The target was Mth938-like domain-containing protein, with this sequence: MAGGGRPPRVEAYGFGEIVIDGRRYTSDVIIRPDGVLADWWRKEGHKLHLEDLDKALEAEPEVLVIGTGYSGLMKVPEEVQEALRERGLEVVVESTRRAWRTYNQLVDKGRRVVAAFHLTC

The starting antibody Fv, with VH and VL each numbered sequentially: VH: QVQLVQSGAEVRKPGASTKVSCKASGYTATTYAMHWVRQAPGQGLEWMGIIYLKTASPTYAQKLQGRVTMTRDTSTSTVYMELSSLRSEDTAVYYCARQPRMNPPSNRALAYWGQGTLVTVSS VL: QSVLTQPSSVSGTPGQRVTISCSGSSSGIGYRRINWYQQLPGTAPKLLIYGNNSRPSGVPDRFSGSKSGTSASLAISGLQSEDEADYYCAAFSVLKMSVVFGGGTKLTVL

Computed backbone of the complex, before any changes:
Amino acid sequence: MAGGGRPPRVEAYGFGEIVIDGRRYTSDVIIRPDGVLADWWRKEGHKLHLEDLDKALEAEPEVLVIGTGYSGLMKVPEEVQEALRERGLEVVVESTRRAWRTYNQLVDKGRRVVAAFHLTC
Amino acid sequence: QVQLVQSGAEVRKPGASTKVSCKASGYTATTYAMHWVRQAPGQGLEWMGIIYLKTASPTYAQKLQGRVTMTRDTSTSTVYMELSSLRSEDTAVYYCARQPRMNPPSNRALAYWGQGTLVTVSS
Amino acid sequence: QSVLTQPSSVSGTPGQRVTISCSGSSSGIGYRRINWYQQLPGTAPKLLIYGNNSRPSGVPDRFSGSKSGTSASLAISGLQSEDEADYYCAAFSVLKMSVVFGGGTKLTVL
Repeated sequence: MAGGGRPPRVEAYGFGEIVIDGRRYTSDVIIRPDGVLADWWRKEGHKLHLEDLDKALEAEPEVLVIGTGYSGLMKVPEEVQEALRERGLEVVVESTRRAWRTYNQLVDKGRRVVAAFHLTC
Repeated sequence: QVQLVQSGAEVRKPGASTKVSCKASGYTATTYAMHWVRQAPGQGLEWMGIIYLKTASPTYAQKLQGRVTMTRDTSTSTVYMELSSLRSEDTAVYYCARQPRMNPPSNRALAYWGQGTLVTVSS
Repeated sequence: QSVLTQPSSVSGTPGQRVTISCSGSSSGIGYRRINWYQQLPGTAPKLLIYGNNSRPSGVPDRFSGSKSGTSASLAISGLQSEDEADYYCAAFSVLKMSVVFGGGTKLTVL
């Protein structure tokens, strides 16, 4: 885990793949200011649980951007979103086709952003 | 200016409970959480827990889980901390403390502190 | 249990610069932001520094904070007799929704 560098930037996204700082990933990812965590695994494949976000929250984000998949089919229950807001986070939930651009925009504004992206459905 | 006024000093016997109040006044609309921190005589600060004022959702220090309860009354802008099964080592000054409105709120800085409530547990 | 380690005491003379360290494991400090509190004798703690290096309104600029890796530092320049107090570092965990305080440092002004 590298420290002191600039946050990762997403270069491209398509169904099942994402390019971040010149590297291609084919599994779900968590993007943190200090690096990319590949192979993000969830307790239920189509439903986000708060426990799925431990590695994201460990990075102490100001904003959490959740990508719900290419077609937006991963459910993010309102109770999970409220629990995140209670922790002081701004929460953005979008399909991953939109979420990666939102992530880049927030990083460009100097926000401390963590993204959790589902890459397929 | 936000002011936090706590209830007065208490003396309790071992095994009893104590309930300390913390009333907020002034600019209270900017705060979503209240912390409780205690300090035994001659010792450092020990975090006890946090309660979110919007949802009344508490999180307690692991060491105190099962003995502490934090609640709120929005109509009076008051939060409460109740500690049960008191022991002599629970003798301490109990502080409420709250975060100012800050950006980003993830810093959780405790900018406003109550005056403290001495709770003495003696047989 | 504190995972943040501070020296038990430091001292200095008026006008000097002193530093107070706060260190921990990567799990104790990690990416967490460090806040500093001043506690004058017989009083409630007062926020001195937040977010590693930010001063709230009303705190003189002779107080400064920094963080590097698993270590944070509070610096006091132009030391004054009224700076004699206990100083605590603290970290908040977004993941655990909890605060950990360092053990405290007694600053004596000689």

All structures, and every gain, loss or tie in binding, were computed rather than measured.

The first mutant changed L to T at position 95 of VL, and predicted target engagement fell sharply. In the parent, this CDR-L3 leucine lay against the target's helical D54 and L57, and its backbone hydrogen-bonded to target R87. The mutant could not be placed reliably. Threonine, shorter and more polar, probably covered that surface poorly.

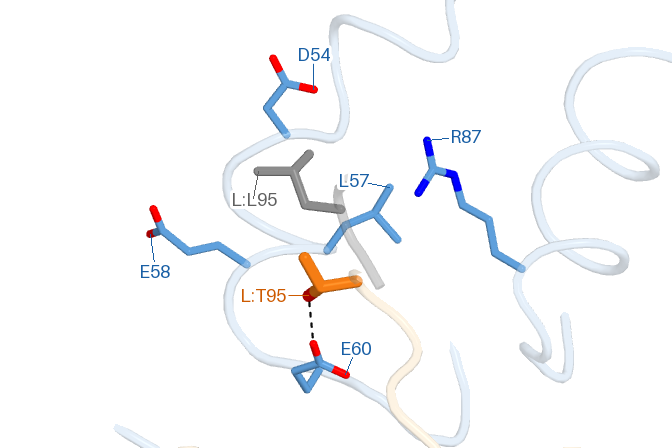
VL L to T at position 95 near target D54, L57 and R87, with the old side chain gray, the new one orange and target residues blue. The close-ups each come from a single predicted structure, whose polar contacts are dashed; the discussion ignores those that don't recur across predictions.

Changing V to R at position 94 and K to Y at position 96, both in VL, was predicted to be strongly destabilizing for binding. V94 had nestled against target L57, E60 and R87, with backbone hydrogen bonds to E60 and R87, while K96 had no stable contact. No trustworthy pose emerged. A long, charged arginine may have fitted the valine's site badly, though the tyrosine could also have contributed.

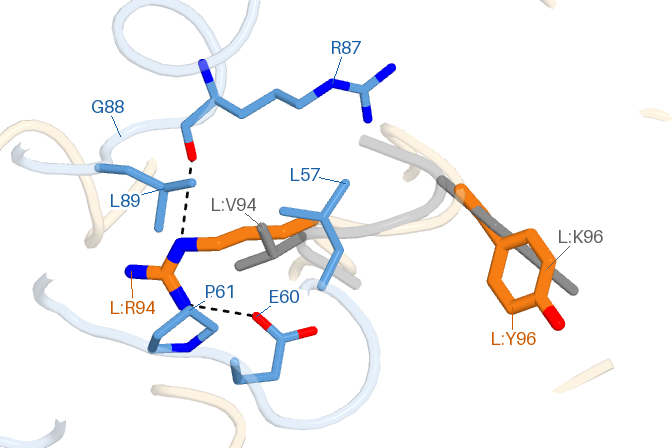
VL V to R at position 94 and K to Y at position 96, near target L57, E60 and R87.

Introduced into the parent's VL, S to W at position 93 and L to S at position 95 produced a predicted loss in binding. S93 had only grazed target E60, and the mutant's pose was uncertain. Losing the leucine's nonpolar bulk was a plausible cause, but crowding by tryptophan could not be excluded.

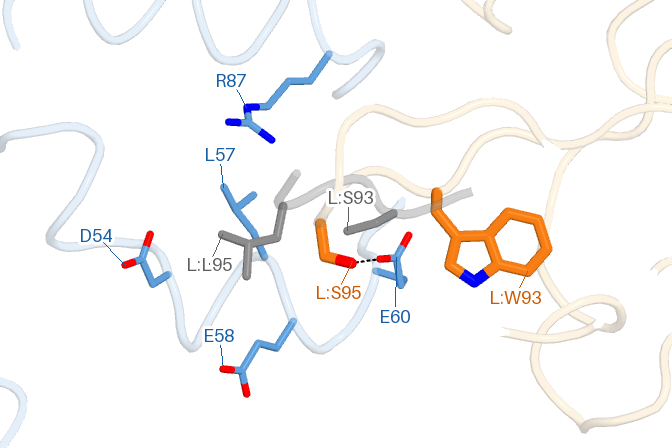
VL S to W at position 93 and L to S at position 95, near target D54, L57 and E60.

The computed effect of P to S at position 104 of VH, with L to D at position 95 of VL, was detrimental. The serine lost the proline's faint contact with target E62. D95 kept the backbone bond to R87 and touched L57 and E58, but brought a negative charge near E60, which likely repelled it. VL S93 gained a hydrogen bond to E60, while VL V94 lost contact with L57.

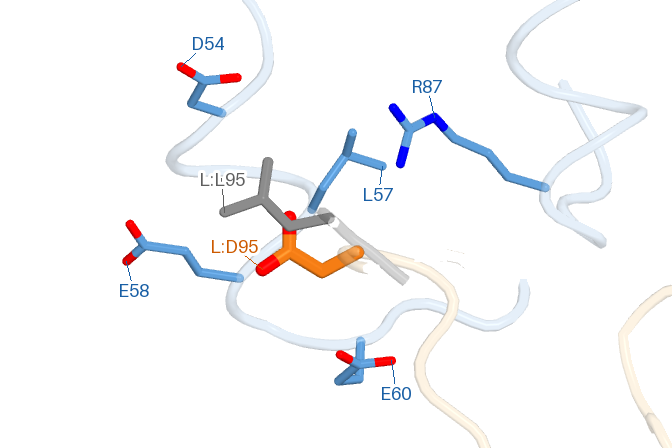
VL L to D at position 95, near target L57, E58, E60 and R87.

With Y to W at position 52 and S to D at position 57 in VH, predicted engagement was reduced. Tryptophan still rested against target E86 but lacked the tyrosine's hydrogen bond to its backbone. Aspartate replaced a marginal contact with E86 by placing a like charge beside it, probably an unfavorable exchange.

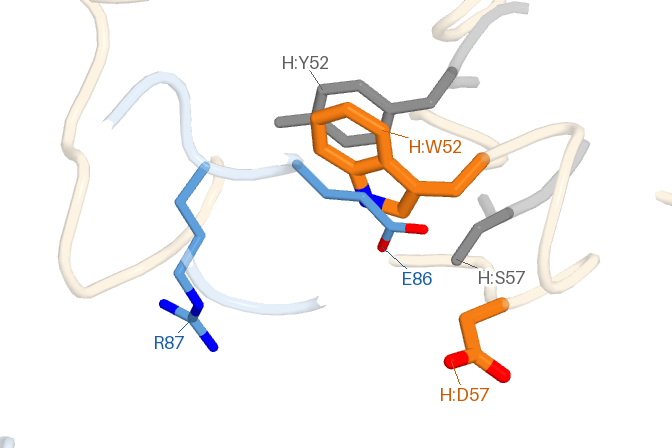
VH Y to W at position 52 and S to D at position 57, near target E86 and R87.

Pairing S to K at position 57 of VH with L to T at position 95 of VL was computed to destabilize binding. Lysine could in principle complement target E86, but no dependable pose showed such a pairing. The threonine had already been damaging alone and probably accounted for the loss.

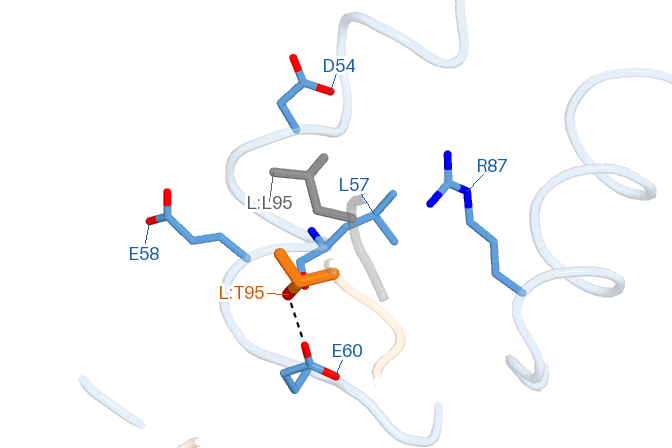
VL L to T at position 95, near target D54, L57 and R87.

Placed in the parent, V to P at position 94 of VL produced a large predicted loss in binding. The complex could no longer be modelled with confidence. Proline lacks an amide hydrogen and restricts the backbone, so it likely disrupted the valine's main-chain bonding to target E60 and R87.

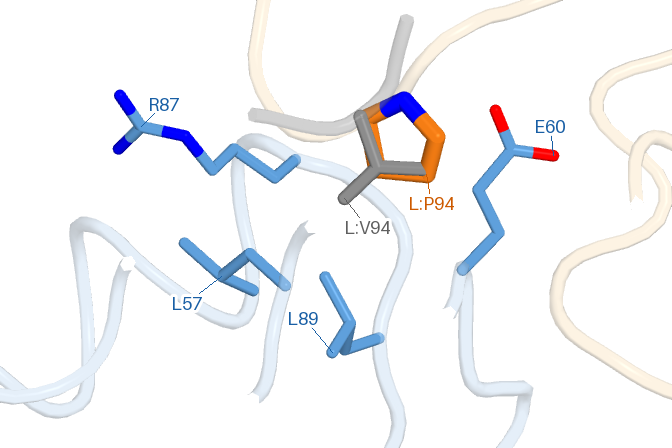
VL V to P at position 94, near target L57, E60 and R87.

The modelled effect of R to N at position 108 of VH was favorable, and this mutant became the parent. In CDR-H3, R108 had touched target G88 and hydrogen-bonded to the backbone of R87, whereas N108 made no lasting contact. VH Y52 also lost its hydrogen bond to E86, and VH T55 its packing there. The contacts did not explain the gain.

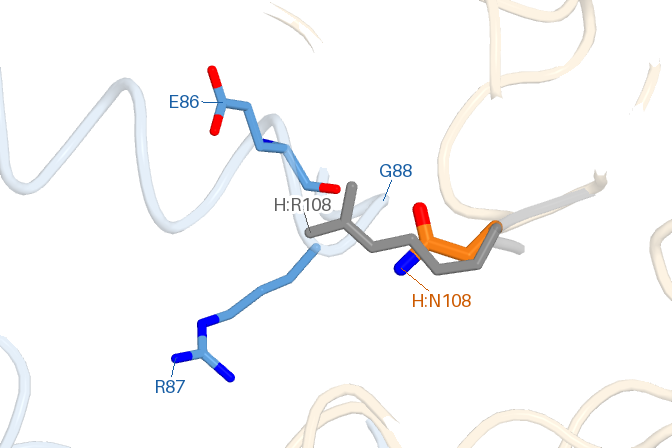
VH R to N at position 108, near target E86, R87 and G88, with the old binder overlaid on the new pose.

For K to G at position 54 of VH together with F to I at position 92 of VL, predicted engagement was lower than the parent's. K54 had leaned on target E82, while glycine merely brushed E86. I92 kept a light touch on E60 but lost one on R87. VH P105 and N108 gained contacts and VL V94 lost L57. Removing the side chain at 54 may have left the target helix too exposed.

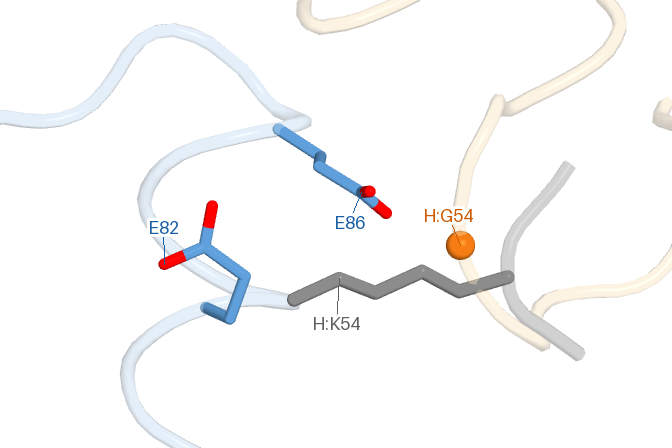
VH K to G at position 54, near target E82 and E86.

Substituting K to Y at position 54 and N to G at position 107 in VH was predicted to stabilize binding, and both were carried forward. Where lysine had met target E82, tyrosine spread across E82, A83 and E86 and bonded to E86 through its backbone. VH L53 added a backbone bond to E86, and VH P105 reached L89 and E90. Position 107 skimmed G88 before and after. The ring's broad coverage of the helix was the likelier cause, although neither substitution was tested alone.

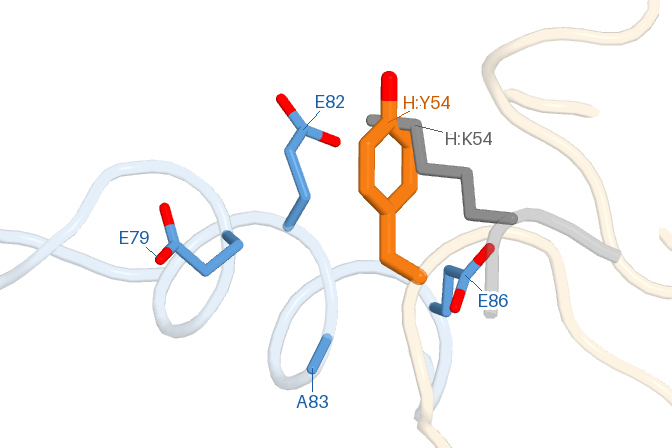
VH K to Y at position 54, near target E82, A83 and E86.

In this new parent, Y to F at position 54 and P to N at position 105 of VH produced a predicted drop in binding. F54 held on to target E86 but lost E82 and A83. N105 gave up the proline's fit against G88, L89 and E90 and only grazed R111. VL R33 and F92 lost contacts too. Either the tyrosine's hydroxyl or the proline's rigid ring could have mattered.

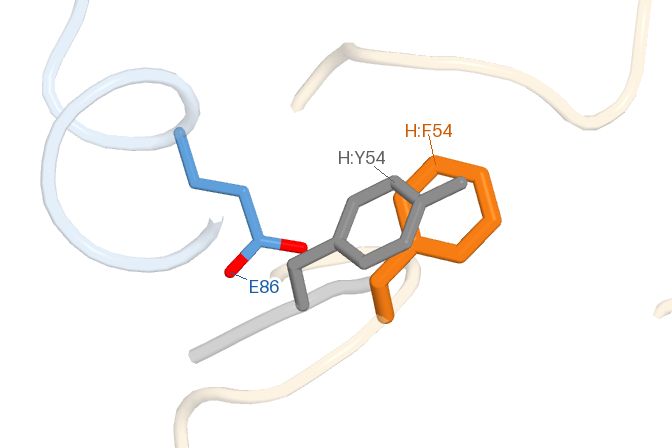
VH Y to F at position 54, near target E86, with the old binder overlaid on the new pose.

The predicted effect of L to V at position 53 and Y to Q at position 54 of VH was unfavorable. Neither new residue engaged the target consistently, so their backbone bonds to E86 and the ring's coverage of the helix disappeared. VH P105 also slipped off G88. CDR-H2 appeared to have lost much of its hold.

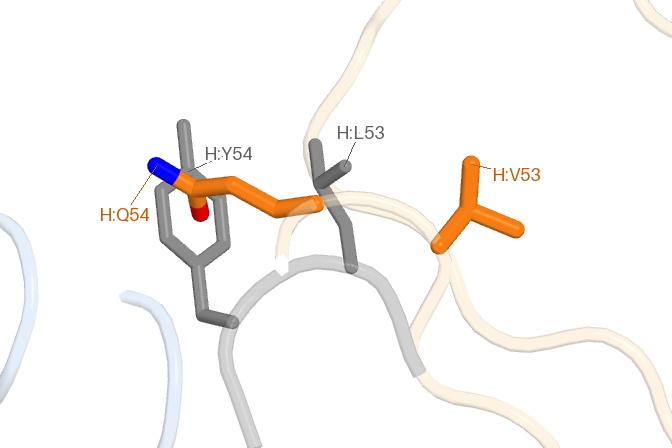
VH L to V at position 53 and Y to Q at position 54, with the old binder overlaid on the new pose and no target residue close enough to draw.

With Y to F at position 52 of VH and F to Q at position 92 of VL, predicted engagement improved, and the mutant became the parent. F52 lay against target E86 just as tyrosine had, suggesting that the hydroxyl was dispensable. Q92 traded packing against R87 for slight contact with E60, and VL R33 lost its bond to the G88 backbone. These contacts offered no clear reason for the improvement.

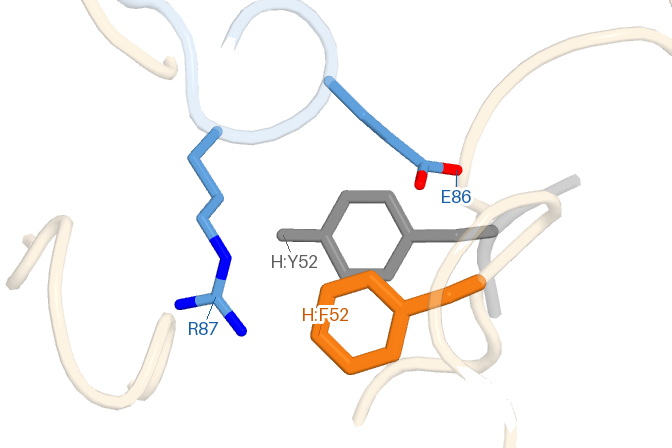
VH Y to F at position 52, near target E86 and R87.

Combining L to T at position 53 of VH with Q to F at position 92 of VL was computed to weaken binding. T53 kept the backbone bond to target E86 and added another hydrogen bond to it, while the restored F92 and nearby VL V94 both met R87. The added contacts left the loss unexplained.

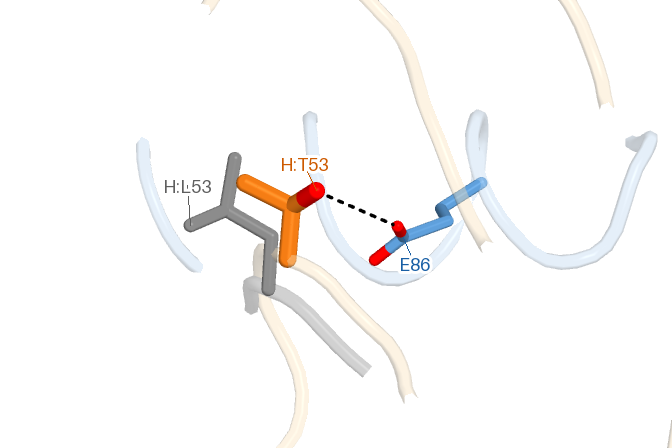
VH L to T at position 53, near target E86.

Introduced together, L to V at position 53 of VH and L to I at position 95 of VL produced a steep predicted loss. I95 preserved the leucine's contacts with target D54, L57 and R87. V53, however, lost its backbone bond to E86, and VH Y54 lost both its own and its contact with A83. This pointed toward the valine, whose branching near the backbone may have distorted CDR-H2, without clearing the isoleucine.

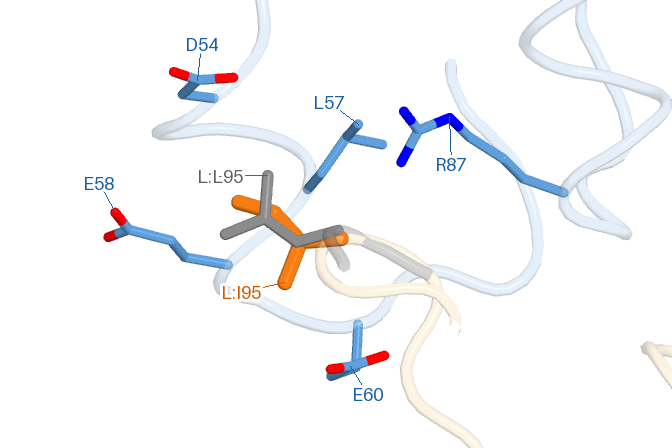
VL L to I at position 95, near target D54, L57 and R87.

The computed effect of Y to F at position 31 of VL was neutral, and the parent was kept. Both rings in CDR-L1 rested against target R112, so the hydroxyl apparently contributed little.

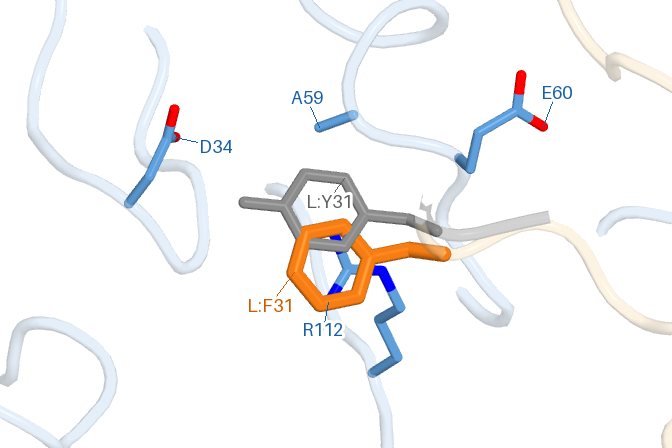
VL Y to F at position 31, near target E60 and R112.

For V to L at position 94 of VL, predicted engagement was comparable to the parent's, and valine stayed. Leucine retained target L57, E60 and the backbone bonds, exchanging L89 for P61 and R87. VL S93 lost its bond to E60, while VL R33 gained one to that residue's backbone but approached the like-charged R112. The gains and losses seemingly cancelled.

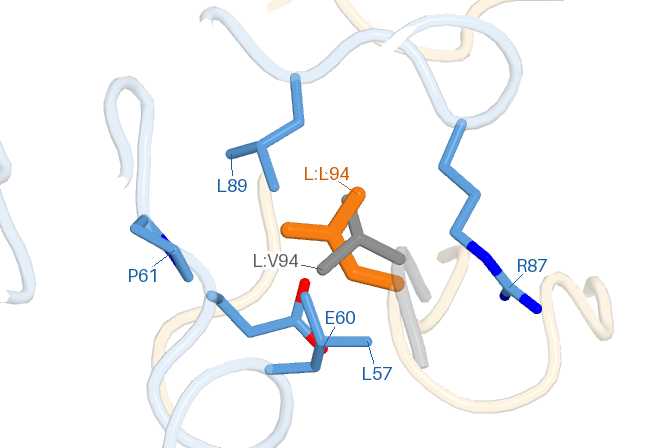
VL V to L at position 94, near target L57, E60, P61 and R87.

The best design carried F52, Y54, G107 and N108 in VH and Q92 in VL. It was predicted to bind far better than the start, with moderate confidence in its interface.

Its sequence was: VH: QVQLVQSGAEVRKPGASTKVSCKASGYTATTYAMHWVRQAPGQGLEWMGIIFLYTASPTYAQKLQGRVTMTRDTSTSTVYMELSSLRSEDTAVYYCARQPRMNPPSGNALAYWGQGTLVTVSS VL: QSVLTQPSSVSGTPGQRVTISCSGSSSGIGYRRINWYQQLPGTAPKLLIYGNNSRPSGVPDRFSGSKSGTSASLAISGLQSEDEADYYCAAQSVLKMSVVFGGGTKLTVL

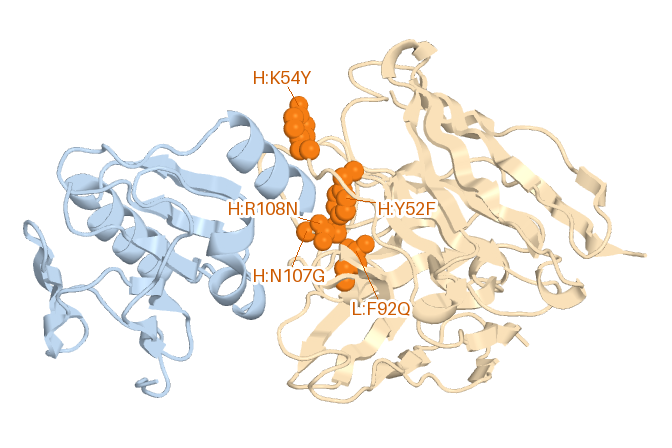
The whole final complex, with the target pale blue, the binder pale orange and side chains that differ from the start as orange spheres.

Overall, the predictions favored a hold on two neighboring patches. At target D54, L57, E60 and R87, they favored leucine at VL 95 and an aliphatic residue, valine or leucine, at VL 94, with backbone hydrogen bonds intact. VL R32 supplied a salt bridge to E60, and either aromatic ring tested at VL 31 suited R112. From target E82 to E90, they favored phenylalanine at VH 52, leucine at 53 and tyrosine at 54 around E86, with proline at 105 over G88 to E90. VH R101 formed a salt bridge with E82, and asparagine was preferred to arginine at VH 108.

The predictions argued against proline at VL 94 and small polar residues at VL 95. Less directly, since these came only in pairs, they disfavored arginine at VL 94, valine or threonine at VH 53, and aspartate beside target E60 or E86. Additional contacts alone did not reliably improve predicted binding.